User: Which surface of this bacterial DUF2442 domain-containing protein does the nanobody cover?

Target: MSSLRAKINNVVVGRDTLNVELADGRVITAPLTWYPTLLQATAKQLRRWKPCGAGTGIHWPDLDYHLSVEGLLRGSPEAEGVTRRLLVDL

Starting nanobody: QVQLVESGGGSVQAGGSLRLSCAASGNTDDIRTMGWFRQAPGKEREGVAALILVLGTTYYADSVKGRFTVSLDNAKNTVYLQMNSLKPEDTALYYCAASEDNIFRGVGQASKYDYWGQGTQVTVSA

Model: It covers a patch running from target V13 and R15, across helical T33, L39, Q40 and A43, to L86 and L90 in the C-terminal tail. CDR1 lies by R15, CDR2 spans the patch, and CDR3 sits around L39. Numbering is sequential along each chain, not by an antibody scheme. All structures and binding effects here are computed estimates that only experiments could confirm.

User: With that design as the baseline, what does the replacement L55N in CDR2 do?

Model: By the model, it makes the nanobody much less likely to bind. L55 rests against target T33, whereas the asparagine design has no reliable placement. A polar amide probably substitutes poorly for that hydrophobic contact.

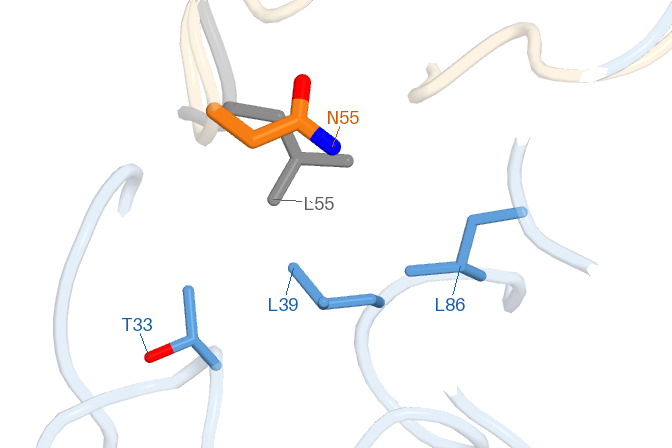
L55N laid onto the baseline's pose near target T33, L39 and L86, with the old side chain gray, the new one orange and target residues blue. Each close-up shows one of several predicted models, with close polar atoms joined by dashes; the description keeps to bonds found in a majority of the models.

User: What about D101W in CDR3?

Model: Predicted binding becomes far less likely. D101 lies against target T42 and hydrogen-bonds to the backbone of A43; with tryptophan, the model cannot settle on a complex. The bulky ring may not fit where a small carboxylate meets the start of a helix.

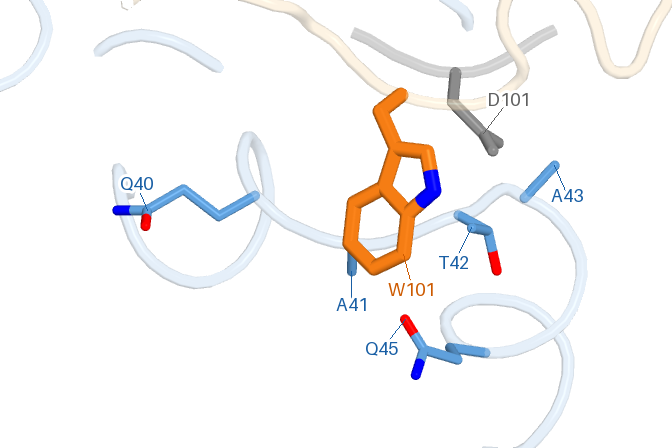
D101W beside target Q40, T42 and A43.

User: And D29Y in CDR1 together with F104W in CDR3?

Model: This design is more likely to bind, by the model, and becomes the baseline. Tryptophan keeps phenylalanine's contacts with target Q40 and L86, and its ring NH offers a donor for a new hydrogen bond to the L39 backbone. Position 29 only grazes target R15 before and after, while binder R32 stops leaning on R15. The new bond is a plausible cause, but this pair cannot separate the replacements.

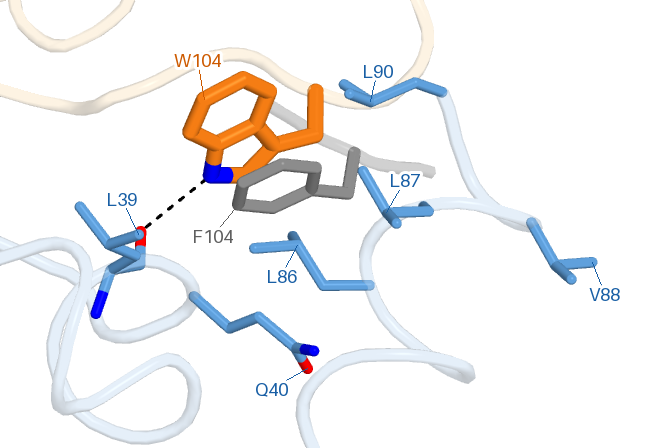
F104W among target L39, Q40 and L86.

User: Keeping both, how does L53H in CDR2 fare?

Model: The model rates it more likely to bind, so it joins the baseline. Leucine simply sits against target R15. Histidine preserves that contact and adds a hydrogen bond to target D16, apparently suiting both charged neighbors.

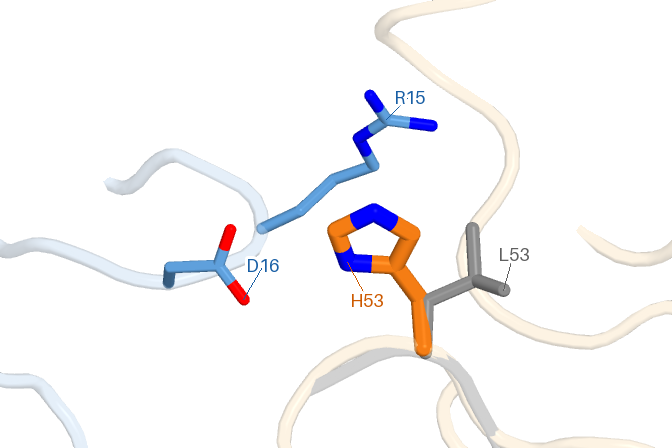
L53H next to target R15 and D16.

User: What happens with W104I and R105P in CDR3?

Model: The modelled chance of binding falls sharply. In the current baseline, W104 nestles against target L39, Q40 and V88 and hydrogen-bonds to the backbones of L39 and D89, while R105 lies along D89. Neither new residue holds a lasting contact, and binder E100 loses its salt bridge to target R47. Binder R32 and H53 gain contacts with target R15, evidently too little to compensate. The smaller isoleucine, the rigid proline or both could be responsible.

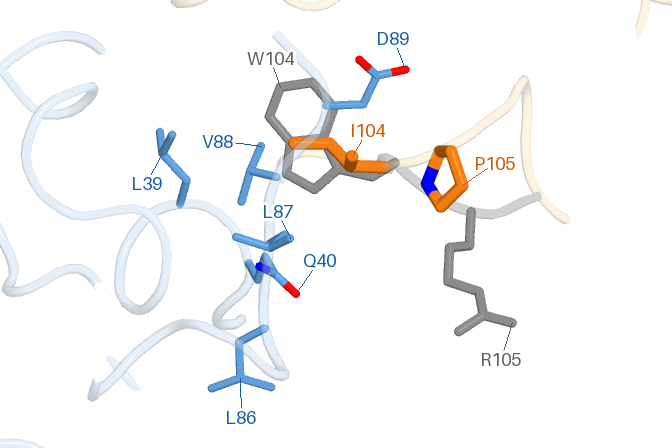
W104I and R105P near target L39, Q40, V88 and D89.

User: How about Y29D and I31E in CDR1?

Model: That design is much less likely to bind, by the model. Y29 skims target R15 and I31 hydrogen-bonds to it through the backbone, but the variant has no dependable pose. The starting design docks with D29, which casts suspicion on E31, perhaps for its charge near target D16, though it is not tested alone.

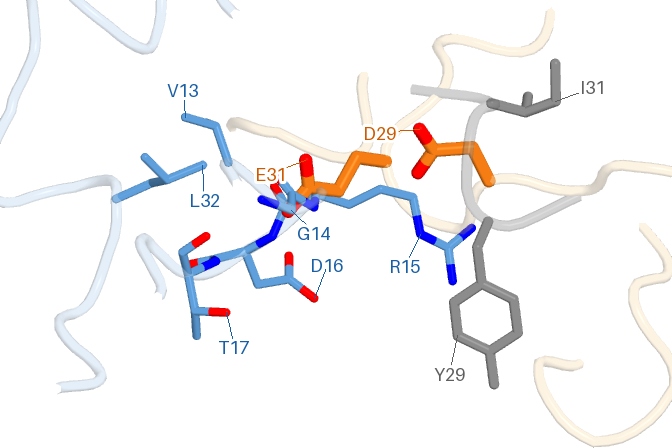
Y29D and I31E laid onto the baseline's pose near target R15 and D16.

User: What comes of V54E in CDR2 with G106L in CDR3?

Model: Binding is far less likely in the prediction. V54 fits against target R15 and L39, and G106 makes a backbone-to-backbone hydrogen bond with target D89; afterward, no clear arrangement emerges. A charge beside L39 could be costly, as could a side chain where glycine lets the backbone approach closely.

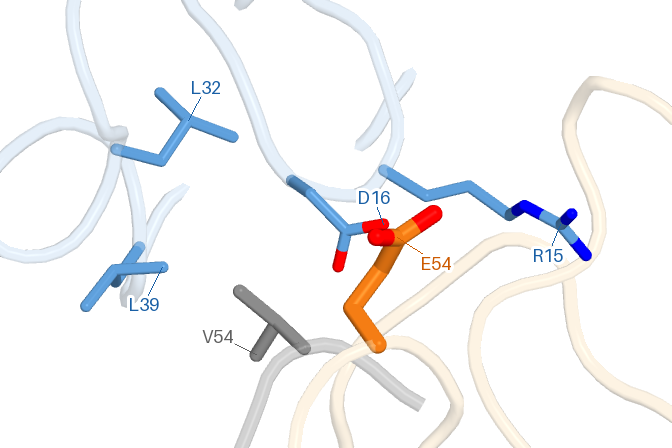
V54E laid onto the baseline's pose near target R15 and L39.

User: And D101E, which keeps the charge?

Model: By the model, it leaves the nanobody much less likely to bind. Glutamate retains aspartate's contact with target T42 and its hydrogen bond to the A43 backbone. Elsewhere, binder R32 gains contact with target R15, and binder E100 loses its salt bridge to target R47. The extra length may shift CDR3, but the local contacts do not explain so large a drop.

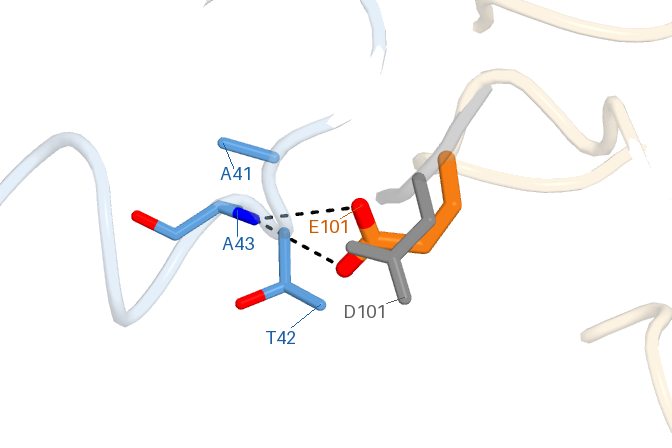
D101E beside target T42 and A43.

User: What does H53V do?

Model: It lowers the predicted likelihood of binding. Valine still touches target R15 but cannot make histidine's hydrogen bond to D16. Leucine lacks that bond too, which supports its value.

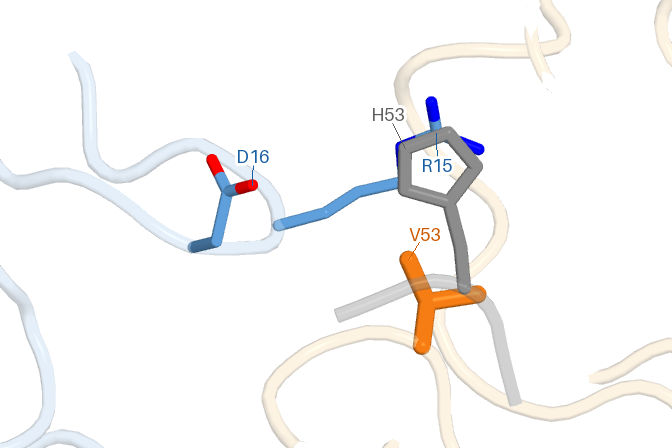
H53V next to target R15 and D16.

User: What about D101R with G106Y?

Model: The model finds this pair far less likely to bind. The baseline's links from D101 to target T42 and A43, and from G106 to target D89, give way to an uncertain pose. Arginine reverses a charge and both replacements add bulk, so either could disrupt CDR3.

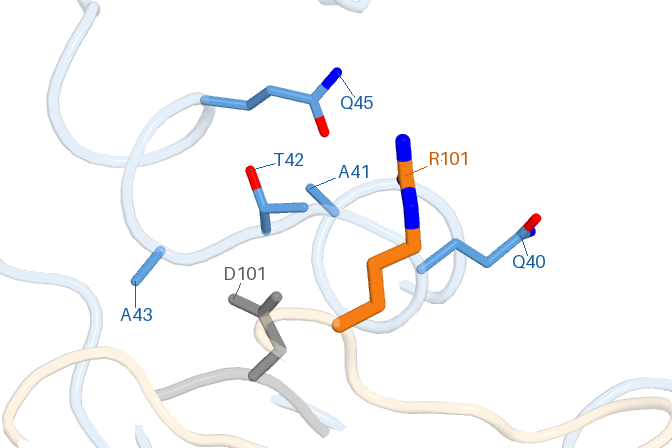
D101R near target Q40, T42 and A43.

User: How does H53D turn out?

Model: Computed binding becomes much less likely. Histidine contacts target R15 and D16, while the aspartate design cannot be placed with confidence. Although a carboxylate might attract R15, repulsion from D16 plausibly outweighs that.

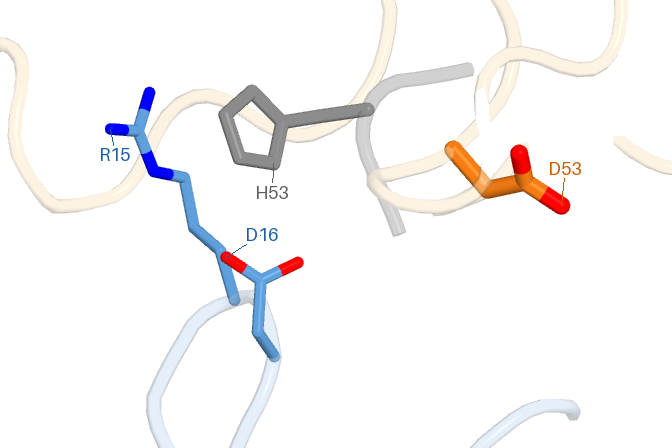
H53D laid onto the baseline's pose beside target R15 and D16.

User: And V54A with E100D in CDR3?

Model: Together they make binding far less likely, by the model. Valine's snug contact with target R15 and L39 becomes a light brush against those residues, D16 and T33. D100 merely grazes target A43, without glutamate's salt bridge to R47. Both shorter side chains seem to fall short of their partners.

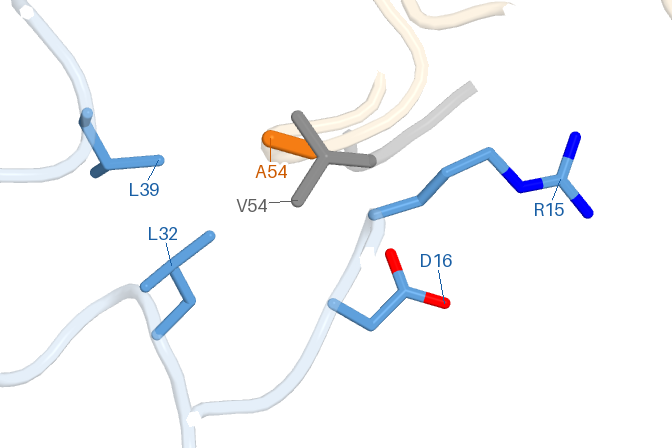
V54A near target R15, D16 and L39.

User: What if H53V and D101E are combined?

Model: The design is predicted to be much less likely to bind. Where H53 meets target R15 and D16, and D101 meets T42 and A43, the model now finds no convincing fit. Each replacement is unfavorable alone, and neither rescues the other.

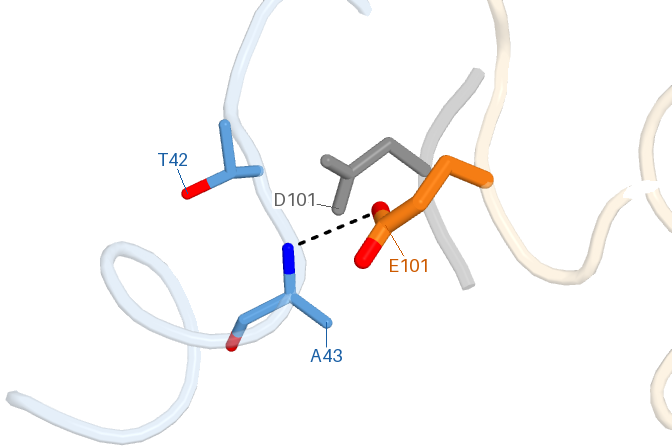
D101E near target T42 and A43.

User: How do Y29S in CDR1 and T58Y in CDR2 fare?

Model: They leave the nanobody less likely to bind, by the model. Serine, like tyrosine, just skims target R15, and position 58 has no persistent target contact either way. Binder R105 loses touch with target D89, but the contacts at the replaced positions do not explain the decline.

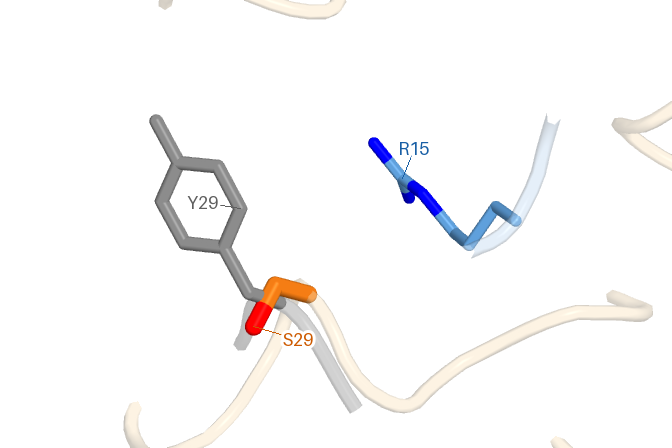
Y29S beside target R15.

User: What about T28W in CDR1?

Model: Binding is about equally likely in the model, and the baseline keeps T28. Threonine's faint contact with target R15 becomes a hydrogen bond from the binder's backbone, while binder R105 loses contact with target D89. The gain and loss may cancel.

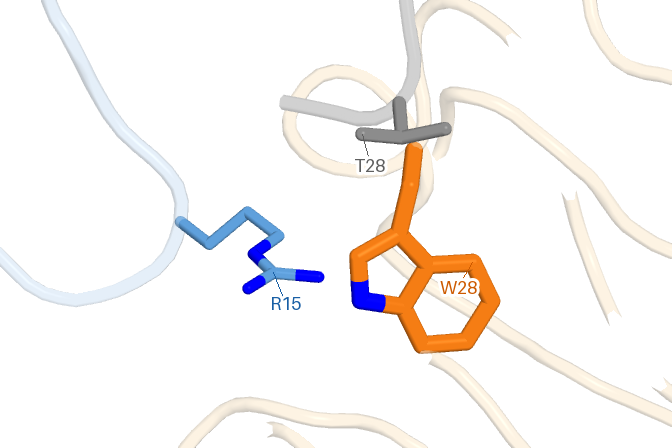
T28W beside target R15.

User: And W104F on its own?

Model: The model makes this design less likely to bind. Phenylalanine lies against target L39, L86 and L87, but lacks tryptophan's contacts with Q40 and V88 and its hydrogen bonds to the L39 and D89 backbones. This isolates a benefit of tryptophan, probably from its larger ring and NH donor.

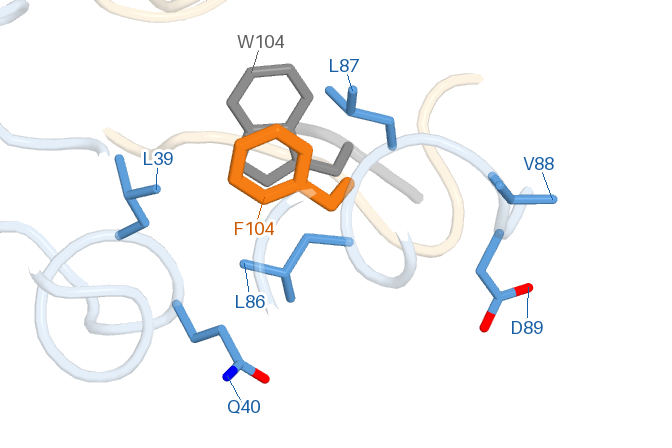
W104F among target L39, Q40, L86, L87, V88 and D89.

User: What does W104R do?

Model: Predicted binding becomes much less likely. Tryptophan's hold between target L39 and the tail gives way to no trustworthy pose. Arginine can donate hydrogen bonds, but its flexible, charged side chain presumably suits the hydrophobic surroundings poorly.

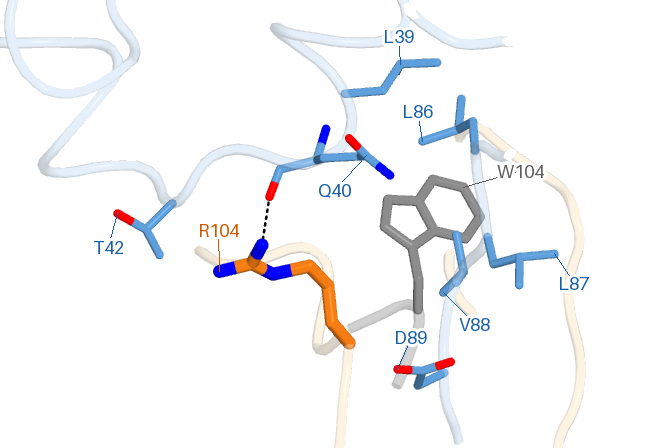
W104R near target L39, Q40, V88 and D89.

User: How does V54A do alone?

Model: It is less likely to bind, by the model. Alanine only brushes target R15, D16 and L39, where valine sits firmly against R15 and L39, and binder R32 loses its hydrogen bond to the target G14 backbone. The decline is smaller than with E100D included, suggesting that shortening E100 has its own cost.

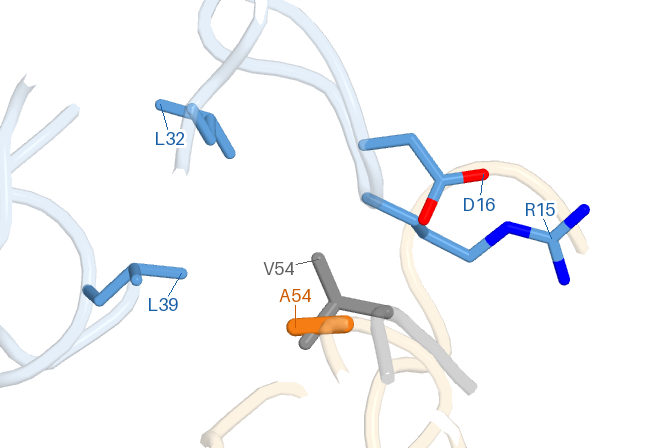
V54A beside target R15, D16 and L39.

User: Which design comes out best overall?

Model: The baseline carrying D29Y, L53H and F104W. By the model, it is much more likely to bind than the starting nanobody, although its interface is predicted with only moderate confidence.

Final nanobody: QVQLVESGGGSVQAGGSLRLSCAASGNTYDIRTMGWFRQAPGKEREGVAALIHVLGTTYYADSVKGRFTVSLDNAKNTVYLQMNSLKPEDTALYYCAASEDNIWRGVGQASKYDYWGQGTQVTVSA

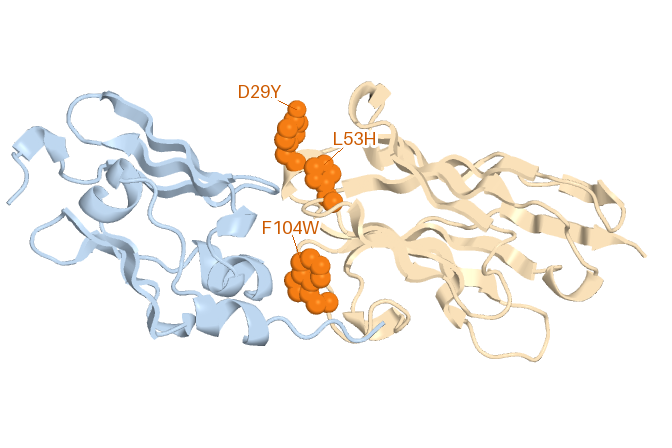
The whole final complex, with the target pale blue, the binder pale orange and side chains that differ from the start as orange spheres.

User: So what does this target want from a binder?

Model: The predictions favor hydrophobic contact around target L39, flanked by well-placed hydrogen bonds. On the binder, that means tryptophan at 104, bridging target L39 and the tail, valine at 54 against target R15 and L39, and leucine at 55 against target T33. Histidine at 53 suits target R15 and D16. CDR3 does best with a short aspartate at 101 for target T42 and A43, and probably needs glutamate's reach at 100 for target R47.

Binder I31, R32, Y59, N102, R105 and G106 supply further contacts, but none is changed alone, so their individual needs remain uncertain. The same caution applies to the benefit of Y29.

The predictions argue against an acid or a purely hydrophobic residue at 53, shrinking 54, a polar amide at 55, lengthening 101 even with its charge kept, and trading W104 for a smaller ring or a charged side chain.